How do you cover a greasy patch on a protein while still satisfying the polar groups around it? That is the problem posed by our target, a Cro-like regulatory protein, whose mostly helical site mixes proline, valine and tyrosine with serines, asparagines and a lysine. Our binder is an antibody Fv. All the structures here are predicted, and every binding outcome is inferred from them rather than measured.

Here is the target: MTEVVPKITIKELRARHNLTQEEFAKSVGTTPQTVSAWEKNQLSISPKNMVVICNKYNIQSSDLYGI

And here is the starting design: VH: QVQLVQSGAEVKKPGASVKVSCKASGYNFLESLIHWVRQAPGQGLEWVGWILLFDGLIFYAQKFRGRVTMTRDTSISTAYMELSRLRSDDTAVYYCARENWDFSDSAGWLDPWGRGTLVTVSS VL: QAVLTQPPSVSGAPGQRVTISCTGSSSKSVSFDYVHWYQQLPGTAPKLLIYEDNKRPSGVPDRFSGSKSGTSASLAITGLQAEDEADYYCQSTDINSRRTVFGGGTQLTVL

Binder residues carry H: or L: for the heavy or light chain, and target residues have no prefix. Numbering runs sequentially along each chain. Each candidate is made from, and compared with, the best design so far, the incumbent.

In the L:I95T variant, the predicted interaction with the target is preserved. L:Ile95, in CDR-L3, rests against Ser44, whereas the smaller threonine only grazes that area. A hydrogen bond from H:Asp105 to Thr30 also goes, so neither contact seems essential. We keep the starting design.

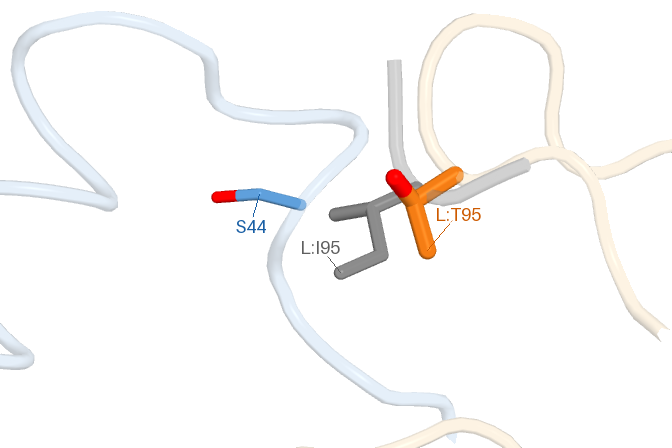
L:I95T beside Ser44, with the old side chain in gray, the new one in orange and the target in blue. Only one of the repeated predictions is pictured each time, with dashes for its possible hydrogen bonds; a bond that most other predictions lack is treated as absent in the text.

Consider H:W101F. Relative to the incumbent, predicted affinity is neither raised nor lowered. In CDR-H3, phenylalanine covers Pro47 and Lys48 as tryptophan does, and reaches Val51 too. Hydrogen bonds to Asn49 and the Ser44 backbone are lost elsewhere, perhaps offsetting that gain. The tryptophan stays.

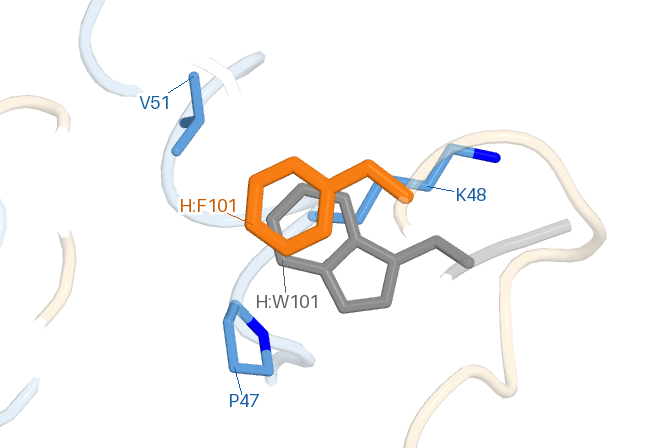
H:W101F with Pro47, Lys48 and Val51.

The computed outcome of H:D55K is a less stable complex. H:Asp55, in CDR-H2, hydrogen-bonds to Ser61, but with lysine there the binder cannot be placed reliably. A long, positive side chain is probably a poor substitute for a short hydrogen-bond acceptor. We drop it.

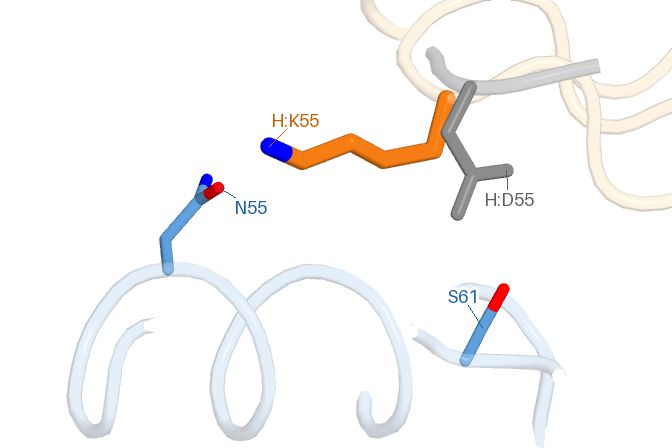
H:D55K with the target's Asn55 and Ser61.

What H:F103Y does, basically, is leave predicted binding as it was. This CDR-H3 residue bonds to Lys48 through its backbone, which tyrosine does equally well. The added hydroxyl finds no steady partner, the H:Asp105 bond to Thr30 lapses, and the incumbent stands.

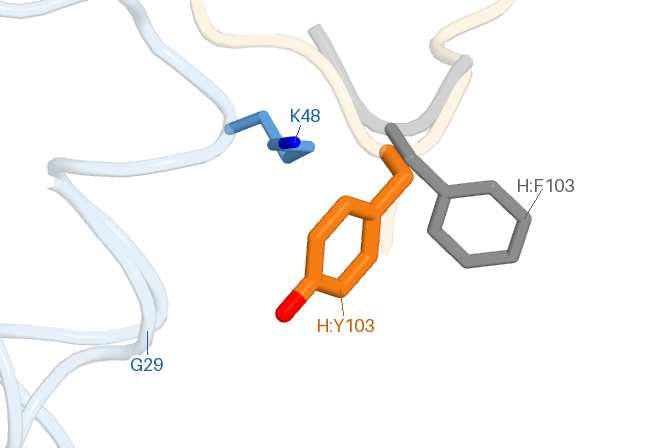
H:F103Y with Gly29 and Lys48.

For L:S97K, modelled binding is steady. Serine and lysine alike only brush Leu43 from CDR-L3. The binder does shift: H:Trp50 moves from Tyr65 to Ile67, packing appears at Ser46 and Pro47, and some backbone bonds to Lys48 disappear. The trade seems even, and we do not keep it.

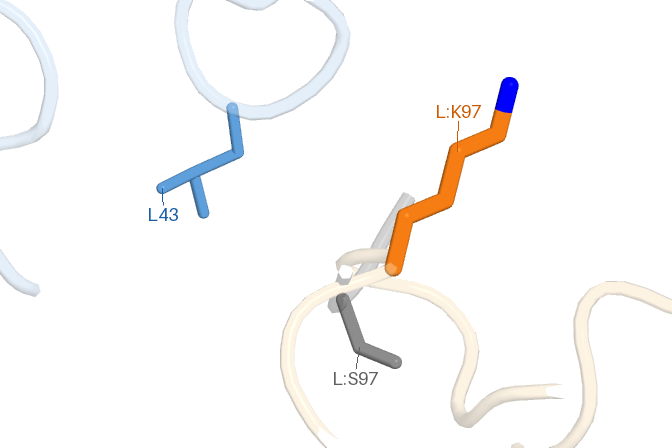
L:S97K beside Leu43.

In the H:F103D/D105H variant, the predicted interaction is greatly strengthened. Beforehand, the H:Phe103 backbone bonds to Lys48, and H:Asp105 bonds to Thr30, Thr34 and Asn49. Afterwards, the new aspartate merely skims Thr34 and Asn49, and the histidine skims Ser44.

Meanwhile the binder resettles, bringing H:Trp50 from Tyr65 onto Ile67, H:Leu52 onto Pro47 and H:Phe54 onto Met50. Better nonpolar packing may outweigh the lost hydrogen bonds, but the previous candidate makes some of the same moves without benefit, so the contacts are only a partial explanation. We cannot credit either replacement alone, and both enter the new incumbent.

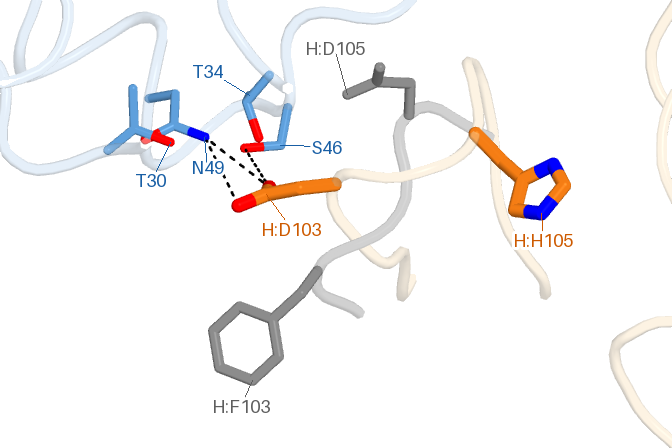
H:F103D/D105H with Thr30, Thr34, Ser46 and Asn49, the old binder laid onto the new pose.

Now consider H:L53P. Relative to the incumbent, predicted affinity is raised. Neither residue makes lasting contact with the target, but the neighbours in CDR-H2 adjust. H:Phe54 leaves Met50 and Ser61 for Asn55, H:Leu52 comes off Pro47, and H:Asp55 gains a bond to the Ser61 backbone. Proline restricts the backbone, so it may help by shaping the loop. We carry it forward.

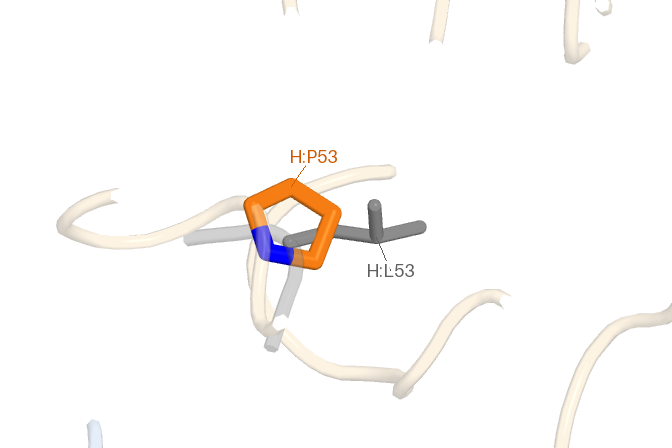
H:L53P, with no target residue near enough to draw.

The outcome of H:L57S is a destabilized complex in the prediction. This CDR-H2 leucine lies across Ser61, Ser62, Tyr65 and Ile67. Serine hydrogen-bonds to Ser61 and the Ser62 backbone but gives up Tyr65 and Ile67, and L:Arg98 loses Tyr65 as well. Polar bonds, which compete with water, apparently cannot repay the lost nonpolar cover. The leucine stays.

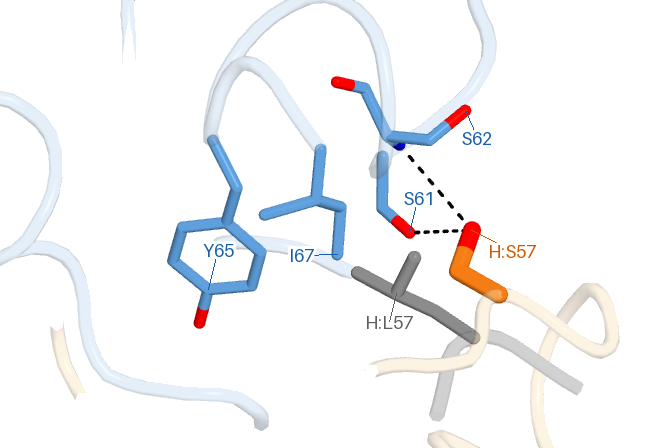
H:L57S with Ser61, Ser62, Tyr65 and Ile67.

What H:L52F does is boost predicted binding, and by a lot. Leucine at this CDR-H2 position hardly reaches Pro47, Met50 and Ser61. Phenylalanine presses against all of them, plus Val51 and Tyr65, so its broad ring seems to fill a largely hydrophobic space that leucine leaves open.

CDR-H3 responds too: H:Trp101 now bonds to the Ser44 backbone, and H:Asp103 to Trp38 and the Ser46 backbone. Although H:Ser106 and L:Arg98 lose some packing, this candidate becomes the incumbent.

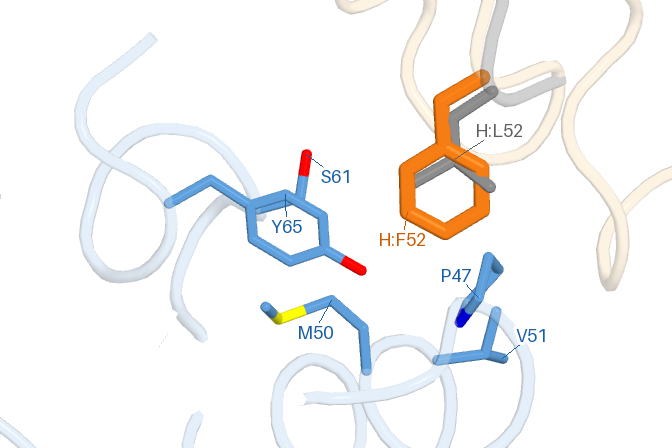
H:L52F with Pro47, Met50, Val51, Ser61 and Tyr65.

For H:E31I, computed binding holds steady. This CDR-H1 residue leans on Lys48 and shares a backbone-to-backbone hydrogen bond with it. Isoleucine keeps both contacts and adds Val51 to no clear benefit, and the glutamate's charge appears dispensable. The incumbent is unchanged.

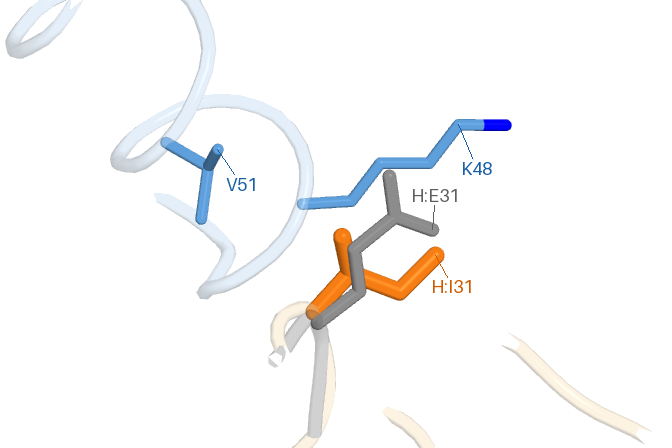
H:E31I with Lys48 and Val51.

In the H:S32I/F54N variant, the predicted interaction is severely weakened. In the incumbent, H:Ser32 of CDR-H1 sits at the edge of Pro47, while H:Phe54 covers Val51, Cys54 and Asn55. The candidate has no dependable pose. Losing the ring could be responsible, as could crowding by isoleucine, and we cannot separate the two. We keep neither.

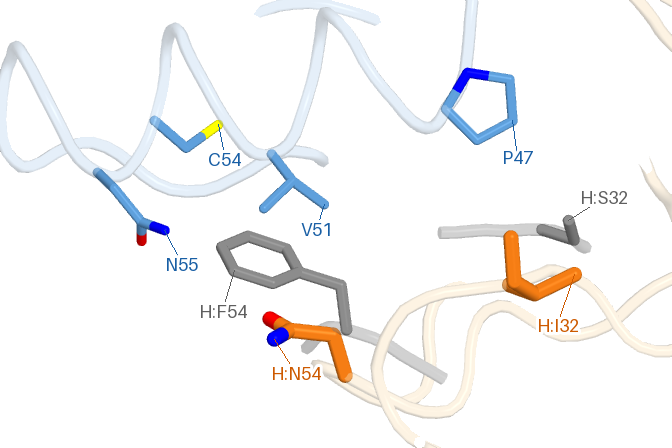
H:S32I/F54N with Pro47, Val51, Cys54 and Asn55.

Take H:S106E. Expected affinity is about level with the incumbent's. The CDR-H3 serine scarcely meets Ser44, whereas the longer glutamate lies against it and hydrogen-bonds to Asn41. The cost of taking water off a carboxylate may cancel those gains, and we stay with serine.

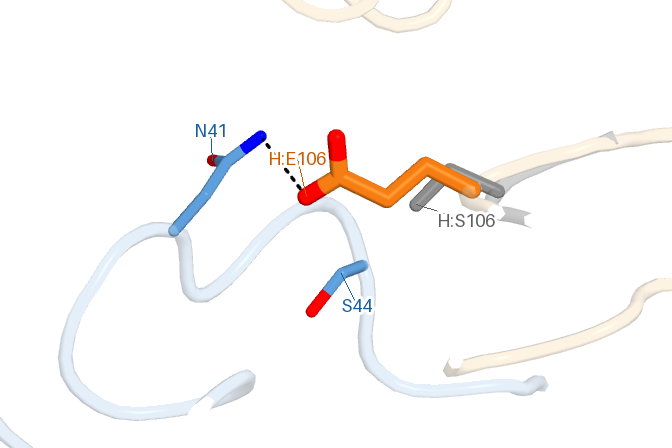
H:S106E with Asn41 and Ser44.

The modelled outcome of H:D55L is a far less stable complex. Aspartate bonds to both the side chain and the backbone of Ser61. Leucine is similar in shape but cannot make those bonds, and only glances off Gln60 and Ser61. Farther away, H:Phe59 loses Ile67, H:Trp101 its bond to Ser44 and H:Asp103 its bond to Trp38. That suggests the aspartate helps position the wider interface, and we retain it.

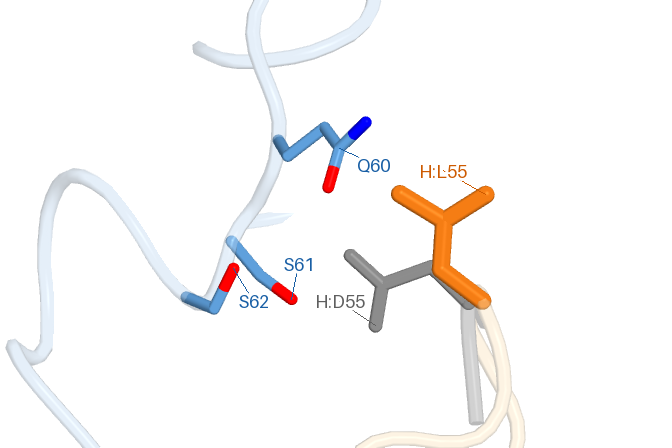
H:D55L with Gln60, Ser61 and Ser62.

What L:V30G/I95T does, in essence, is leave predicted binding where it was. Position 30, in CDR-L1, has no persistent target contact as valine or as glycine. Position 95 bonds to Asn41 through its backbone, which threonine also supplies. Neither replacement is carried forward.

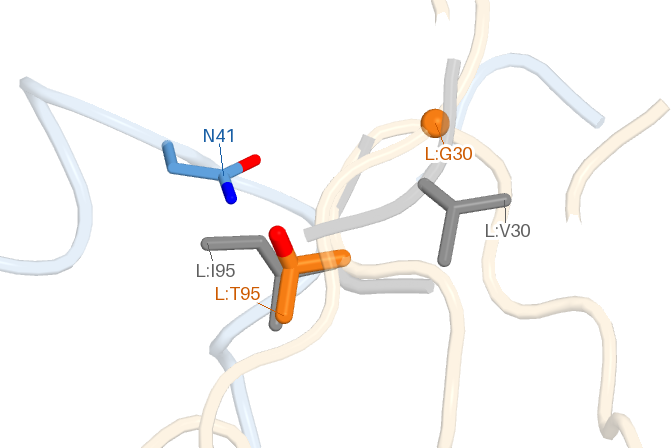
L:V30G/I95T with Asn41.

For H:F54Y, predicted binding is steady. The ring still covers Val51, Cys54 and Asn55, and tyrosine adds a hydrogen bond to Asn55, while L:Arg99 picks up Met1. The shared aromatic ring seems to matter more than these additions, and phenylalanine stays.

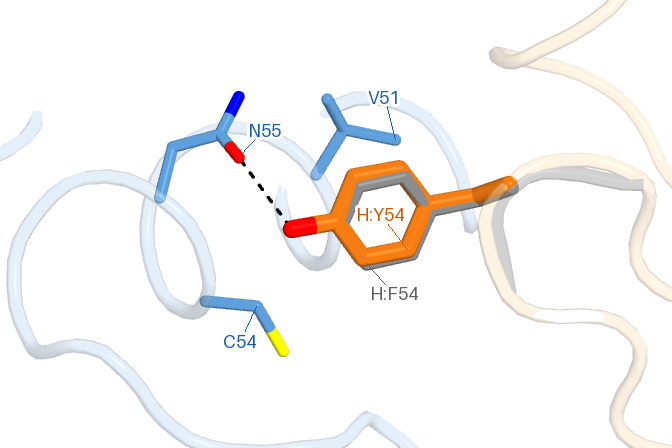
H:F54Y with the target's Val51, Cys54 and Asn55.

In the H:D55S/D103G variant, the computed interaction is sharply weakened. Serine keeps a bond to the Ser61 side chain but loses the one to its backbone. Glycine abandons the whole network that H:Asp103 makes with Trp38, Ser46 and Asn49. The binder shifts, and the bonds from H:Glu31 to Lys48 and from H:Trp101 to Ser44 break. Both carboxylates plausibly matter, though this pair cannot tell us their shares. The incumbent remains.

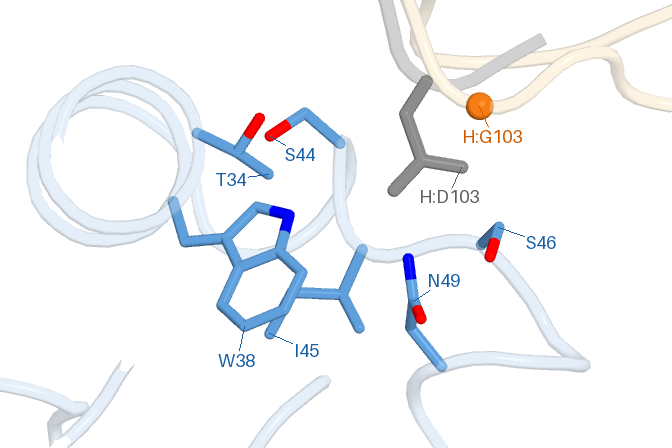
H:D103G with Thr34, Trp38, Ser44, Ile45, Ser46 and Asn49.

Consider H:I58L. Predicted affinity neither rises nor falls. This CDR-H2 residue has only a passing contact with Ile67 in either form, so moving a methyl branch probably changes little that the target encounters. We keep isoleucine.

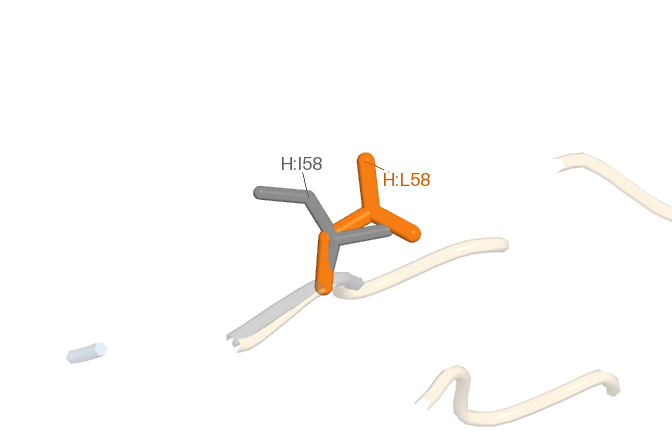
H:I58L, with no target residue near enough to draw.

The best design overall therefore carries H:L52F/L53P/F103D/D105H. It is predicted to bind far better than the start, with a confidently modelled interface.

Here is its sequence: VH: QVQLVQSGAEVKKPGASVKVSCKASGYNFLESLIHWVRQAPGQGLEWVGWIFPFDGLIFYAQKFRGRVTMTRDTSISTAYMELSRLRSDDTAVYYCARENWDDSHSAGWLDPWGRGTLVTVSS VL: QAVLTQPPSVSGAPGQRVTISCTGSSSKSVSFDYVHWYQQLPGTAPKLLIYEDNKRPSGVPDRFSGSKSGTSASLAITGLQAEDEADYYCQSTDINSRRTVFGGGTQLTVL

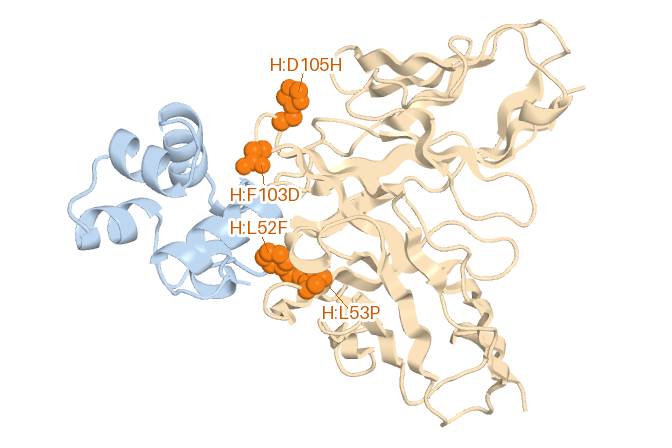
The final complex, with the target in pale blue, the binder in pale orange and the side chains that differ from the start as orange spheres.

So what does this target want? The predictions favor a broad nonpolar face centred on CDR-H2: phenylalanine at H:52 against Pro47, Met50, Val51 and Tyr65, phenylalanine or tyrosine at H:54, and leucine at H:57, which joins H:Trp50 and H:Phe59 around Ile67. Proline at H:53 appears to support that face indirectly.

Beside it, they favor short hydrogen-bond acceptors: aspartate at H:55 for Ser61, and aspartate at H:103 for Trp38, Ser46 and Asn49, although the latter arrives together with H:His105 and is never tested alone. H:Trp101, H:Leu33 and L:Arg98 round out the interface, while H:31 and L:95 hydrogen-bond through their backbones and tolerate the replacements tried.

The predictions argue against lysine or leucine at H:55, against serine at H:57 and, less certainly, against removing the ring at H:54 or the carboxylate at H:103. Extra hydrogen bonds to Asn41 or Asn55 bring no clear computed gain. What the predictions reward is covering the nonpolar patch while keeping the polar anchors beside it satisfied.